# Antibody Fv substitutions against a regulator of ribonuclease activity B domain-containing protein

The target was a regulator of ribonuclease activity B domain-containing protein from Gammaproteobacteria.

Target sequence (residues unprefixed): MTFPNDETGQILAEMQDAGIDLSIIHPVVFFQLFEKKEQAQAMADYLAEHAPEMELVIHPDETPNVWDLDCTVKMLPCYDAIVAQEAQLEQLAAKYNGYNDGWGMEA

Starting Fv (heavy chain H:, light chain L:, each numbered sequentially): VH: EVQLVQSGAEVKKPGSSVKVSCKASGGSFRRSRLSWVRQAPGQGLEWMGAIIPIIGKTNYAQKFQGRVTITADESTSTAYMELSSLRSEDTAVYYCARRVVSRRSGYYWGQGTLVTVSS VL: NFMLTQPHSVSESPGKTVTISCTRSSGEIFLYYVQWYQQRPGSAPTTVIYEYDKRASGVPDRFSGSIDSSSNSASLTISGLKTEDEADYYCQSADNSEGEVIFGGGTKLTVL

All structures and binding outcomes were computed, not measured.

## L:Gly99 to Gln, L:Glu100 to Lys

Glutamine in place of L:Gly99 and lysine in place of L:Glu100 left predicted affinity about the same. In CDR-L3, the glutamine hydrogen-bonded to Asn65, which glycine had only grazed, while the lysine stayed at the fringe of Pro64. Neither was kept.

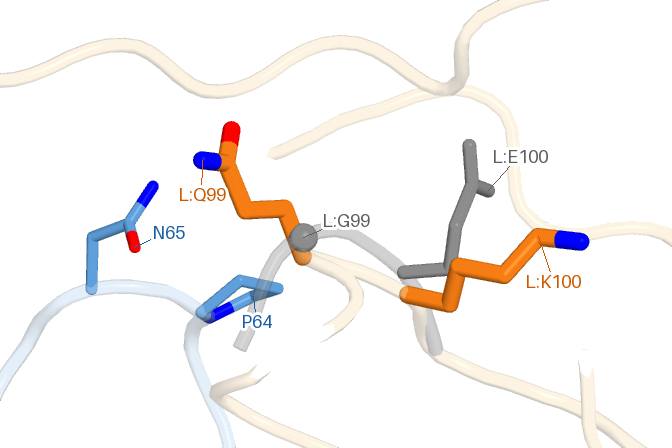
Glutamine in place of L:Gly99 and lysine in place of L:Glu100 near Pro64 and Asn65, with old side chains gray, new ones orange and target residues blue. Throughout, dashed lines are the polar contacts of just the one model drawn; the discussion ignores those that don't recur across predictions.

## H:Asn59 to Pro, L:Val101 to Pro

With prolines in place of H:Asn59 and L:Val101, the mutant ranked level with the start and was set aside. In CDR-H2, hydrogen bonds to Asn65 and the Pro64 backbone gave way to packing against Thr63 and Pro64, perhaps an even trade. L:Pro101 met Pro64 as valine had.

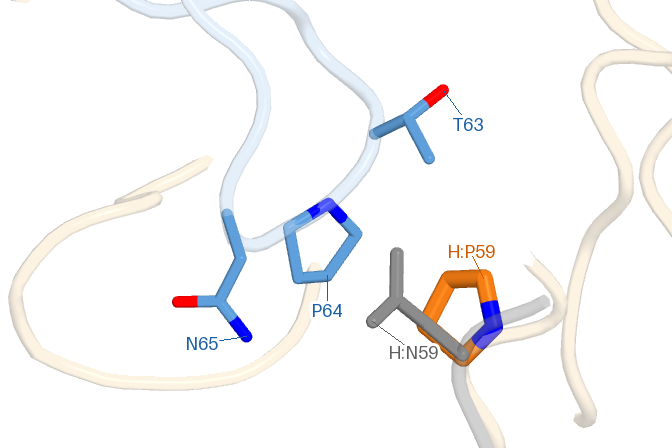
Proline in place of H:Asn59, beside Thr63, Pro64 and Asn65.

## L:Tyr32 to Phe, L:Glu98 to Asn

Phenylalanine in place of L:Tyr32 and asparagine in place of L:Glu98 made no clear difference in silico. Either CDR-L1 ring rested on Pro60, suggesting that the hydroxyl was dispensable, and neither residue at L:98 held a lasting contact. The start remained the running best.

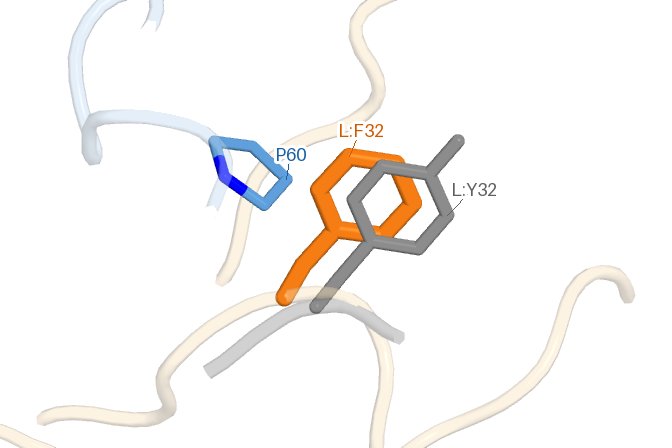
Phenylalanine in place of L:Tyr32, beside Pro60.

## H:Ile55 to Trp, H:Arg104 to Asn, L:Tyr33 to Asn

The mutant with tryptophan in place of H:Ile55 and asparagines in place of H:Arg104 and L:Tyr33 ranked worse and was dropped. Tryptophan extended the packing on Glu35 and Tyr99 to Leu33 and Phe34, and H:Asn104 hydrogen-bonded to the Met105 backbone. However, L:Asn33 gave up the ring's packing against His59, and H:Arg31 lost its salt bridge to Glu7. These losses may have outweighed the gains.

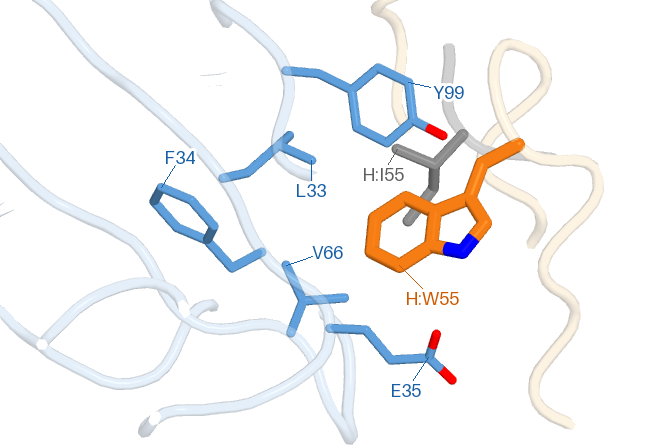
Tryptophan in place of H:Ile55, among Leu33, Phe34, Glu35 and Tyr99.

## H:Arg31 to His, H:Arg33 to Ser

Histidine in place of H:Arg31 and serine in place of H:Arg33 were predicted to impair binding. CDR-H1 lost the salt bridges from H:Arg31 to Glu7 and Glu86, and from H:Arg33 to Asp61, Asp68 and Asp101. Withdrawing positive charge from so acidic a surface was the likely cost, and both arginines stayed.

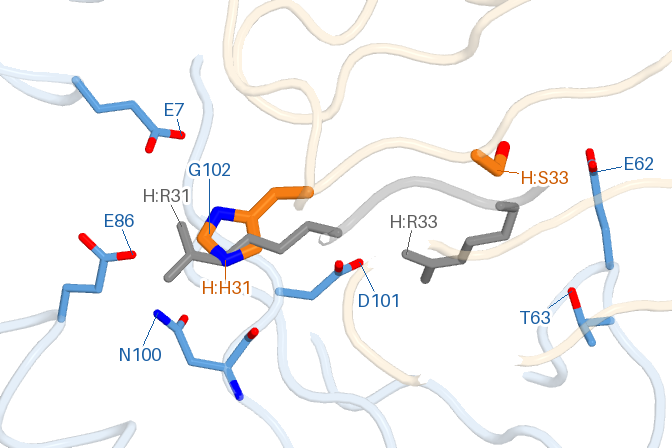
Histidine in place of H:Arg31 and serine in place of H:Arg33, near Glu7, Glu62, Glu86 and Asp101.

## H:Arg31 to Glu, L:Glu98 to Trp

Glutamate in place of H:Arg31, with tryptophan in place of L:Glu98, underperformed in silico and was discarded. H:Glu31 set a negative charge near the former salt-bridge partners Glu7 and Glu86. Since the tryptophan found no stable contact, repulsion seemed the likelier cause.

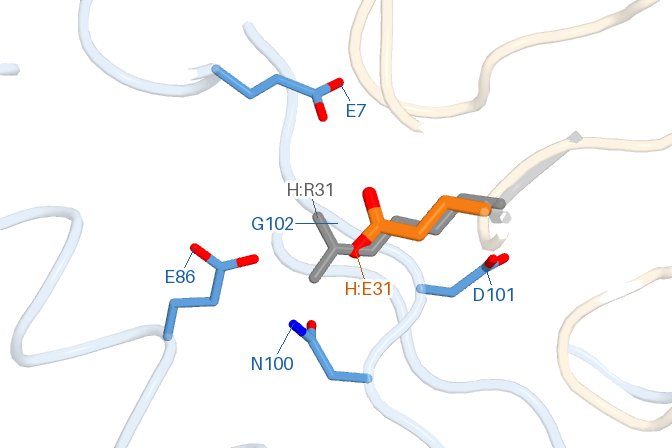
Glutamate in place of H:Arg31, near Glu7, Glu86 and Asp101.

## H:Arg99 to Tyr, L:Tyr33 to Phe

Predicted affinity was higher with tyrosine in place of H:Arg99 and phenylalanine in place of L:Tyr33. The CDR-H3 tyrosine still lay against Glu62 but forfeited arginine's salt bridges to Asp61 and Glu62, while L:Phe33 stayed on His59. Elsewhere, H:Arg31 lost Glu86 but packed against Asn100, H:Ile55 reached Leu33, and H:Ser102 met Gly102. Closer packing may have more than repaid the lost charge pairs. This mutant became the running best.

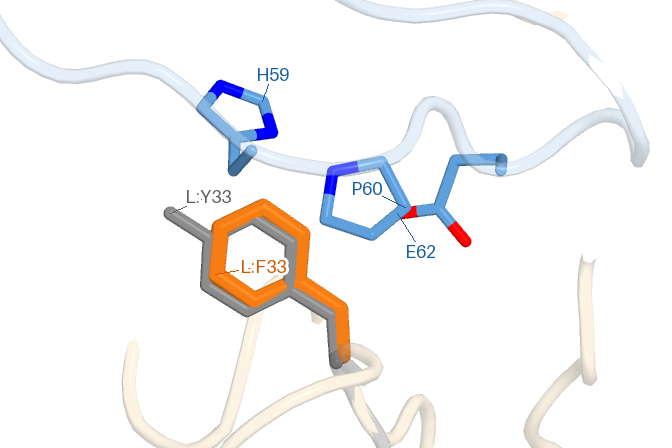
Phenylalanine in place of L:Tyr33, beside His59, Pro60 and Glu62.

## H:Ile54 to Leu, L:Leu31 to Val

Leucine in place of H:Ile54 and valine in place of L:Leu31 were predicted to improve binding, and both were carried forward. The CDR-H2 leucine kept Tyr99 but released Leu33, and L:31 still only brushed Pro60. H:Arg31 regained its Glu86 bridge, while H:Ser102 lost Gly102 and Trp103. These mixed changes did not clearly explain the gain.

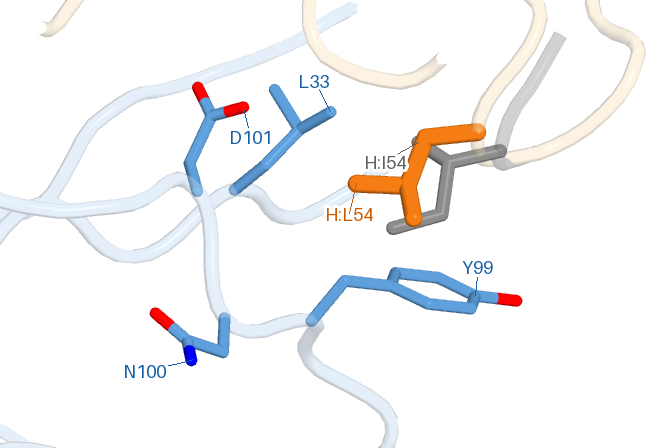
Leucine in place of H:Ile54, near Leu33 and Tyr99.

## H:Arg31 to Asn, L:Val31 to Ile, L:Gly99 to Ser

Asparagine in place of H:Arg31, isoleucine in place of L:Val31 and serine in place of L:Gly99 roughly matched the running best and were not adopted. The Glu7 and Glu86 salt bridges disappeared, but new hydrogen bonds may have compensated: H:Asn31 to Asp101, H:Ser28 to Glu7, and L:Ser99 to Asn65. L:Ile31 hardly reached Pro60.

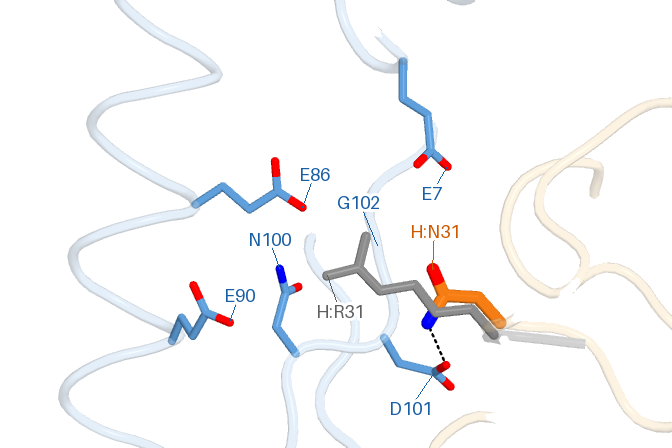
Asparagine in place of H:Arg31, near Glu7, Glu86 and Asp101.

## H:Leu54 to Ile, L:Phe33 to Tyr

Restoring isoleucine in place of H:Leu54 and tyrosine in place of L:Phe33 made binding less likely, by the model. Their packing on Tyr99 and His59 persisted, though H:Arg31 lost its Glu86 bridge. At least one of the reversed substitutions therefore seemed to matter, for reasons the contacts left unclear. The running best stood.

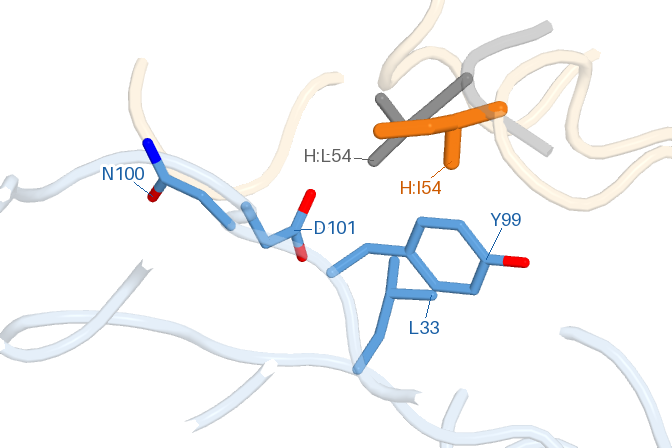
Isoleucine in place of H:Leu54, near Leu33 and Tyr99.

## H:Ser102 to Met, L:Phe33 to Leu

Methionine in place of H:Ser102 and leucine in place of L:Phe33 ranked worse and were not kept. Methionine packed against Glu7, Ile11, Gly102 and Trp103, in a region serine had only skimmed. Leucine, however, left His59 for Glu62. As with the earlier asparagine, losing the aromatic ring beside His59 may have been costly.

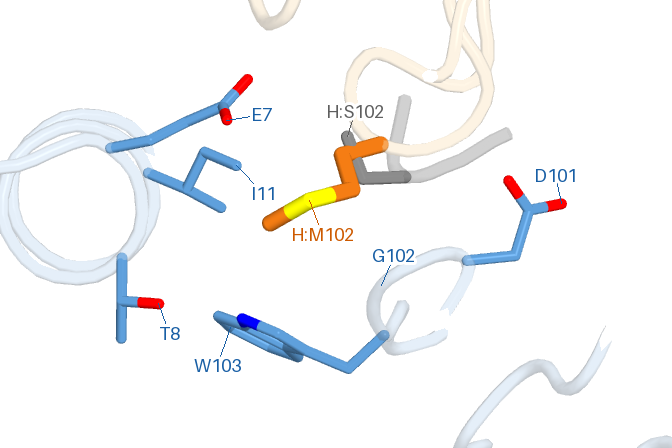
Methionine in place of H:Ser102, among Glu7, Ile11, Gly102 and Trp103.

## L:Val31 to Ile, L:Asn96 to Asp

The ranking hardly moved with isoleucine in place of L:Val31 and aspartate in place of L:Asn96, so neither was retained. The CDR-L3 aspartate preserved a hydrogen bond to the Asn65 backbone but lost asparagine's contacts with Pro64 and Val66, apparently at little cost. L:31 remained marginal to Pro60.

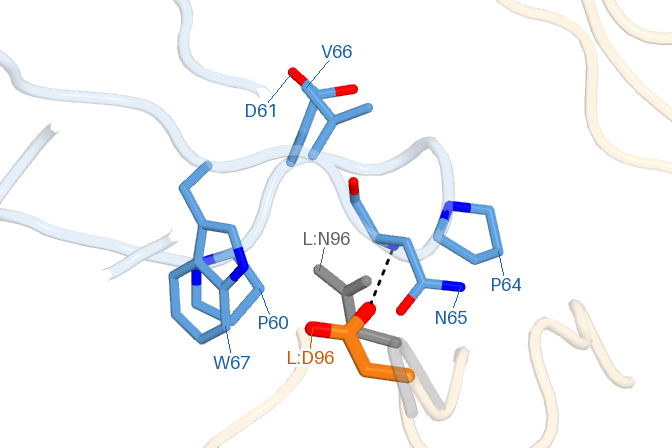
Aspartate in place of L:Asn96, beside Pro64, Asn65 and Val66.

## H:Arg104 to Phe, H:Ser105 to Asp, L:Tyr32 to Phe

Phenylalanines in place of H:Arg104 and L:Tyr32, with aspartate in place of H:Ser105, outperformed the running best in silico and were all carried forward. In CDR-H3, arginine had touched Phe31 and formed a salt bridge with Glu106, whereas the ring spread across Val29, Phe31, Gly104, Met105 and Glu106. H:Ser102 also settled against Phe31 and Trp103, although H:Arg31 lost Glu86.

H:Asp105 made no persistent contact and L:Phe32 stayed on Pro60. Covering the largely hydrophobic patch was thus the most plausible explanation, but H:Phe104 was never tested alone.

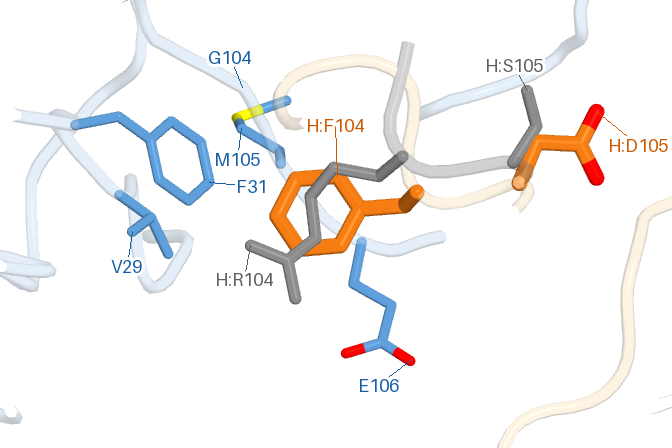
Phenylalanine in place of H:Arg104 and aspartate in place of H:Ser105, near Val29, Phe31, Met105 and Glu106.

## H:Ile55 to Leu, H:Ser102 to Arg, L:Asp95 to Ser

With leucine in place of H:Ile55, arginine in place of H:Ser102 and serine in place of L:Asp95, predicted affinity was lower. Leucine added contact with Val66, and L:95 stayed peripheral to Pro64. H:Arg102 kept Phe31 but lost Trp103, and H:Phe104 slipped off Val29, so the long, charged side chain may have disturbed CDR-H3 packing. The running best was unchanged.

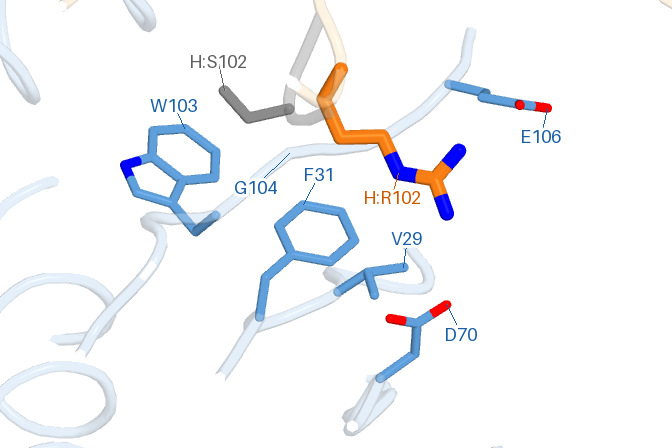
Arginine in place of H:Ser102, near Val29, Phe31 and Trp103.

## H:Val101 to Lys, H:Tyr107 to Pro

Lysine in place of H:Val101 and proline in place of H:Tyr107 ranked about even with the running best and were left out. Lysine kept valine's contact with Phe31 and added packing on Asp68, a hydrogen bond to His59 and a salt bridge to Asp70. Possibly offsetting this, proline abandoned Glu62, L:Gln35 lost its hydrogen bond to that residue, and H:Arg103 lost its bridge to Glu14.

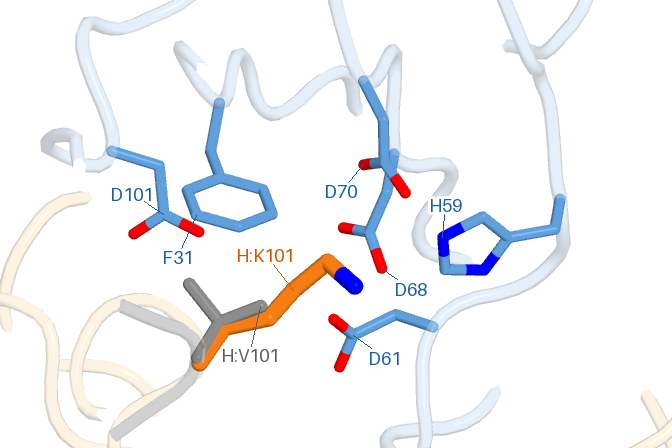
Lysine in place of H:Val101, among Phe31, His59, Asp68 and Asp70.

## The final design and what the target favored

The best design ranked far better than the start and carried H:Leu54, H:Tyr99, H:Phe104, H:Asp105, L:Val31, L:Phe32 and L:Phe33.

Final sequence: VH: EVQLVQSGAEVKKPGSSVKVSCKASGGSFRRSRLSWVRQAPGQGLEWMGAIIPLIGKTNYAQKFQGRVTITADESTSTAYMELSSLRSEDTAVYYCARYVVSRFDGYYWGQGTLVTVSS VL: NFMLTQPHSVSESPGKTVTISCTRSSGEIFVFFVQWYQQRPGSAPTTVIYEYDKRASGVPDRFSGSIDSSSNSASLTISGLKTEDEADYYCQSADNSEGEVIFGGGTKLTVL

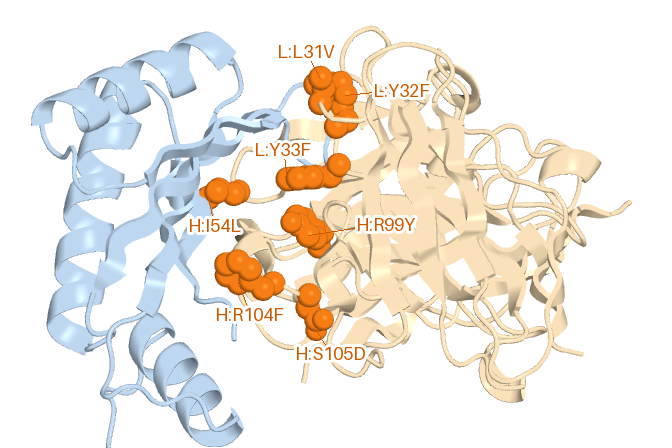
The final complex, with the target pale blue, the binder pale orange and side chains differing from the start as orange spheres.

The predictions favored positive residues facing the acidic surface: H:Arg33 at Asp61, Asp68 and Asp101, H:Arg31 at Glu7, and H:Arg103 at Glu14. Not every salt bridge appeared necessary, since asparagine was tolerated at H:31 and better-ranked mutants had aromatic rings in place of H:Arg99 and H:Arg104.

They also favored aromatic packing, with H:Phe104 over Val29 and Phe31, H:Tyr99 against Glu62, L:Phe33 against His59, and either ring at L:32 on Pro60. Aliphatic H:Ile52, H:Leu54 and H:Ile55 covered the target's Leu33 and Tyr99 patch, while H:Trp47 and CDR-L3 held the loop around Pro64.

Changes to avoid, by the model, were a negative charge at H:31, removal of both CDR-H1 arginines, a non-aromatic residue at L:33, and long side chains at H:102. Because substitutions always came in groups, each of these preferences remained an inference.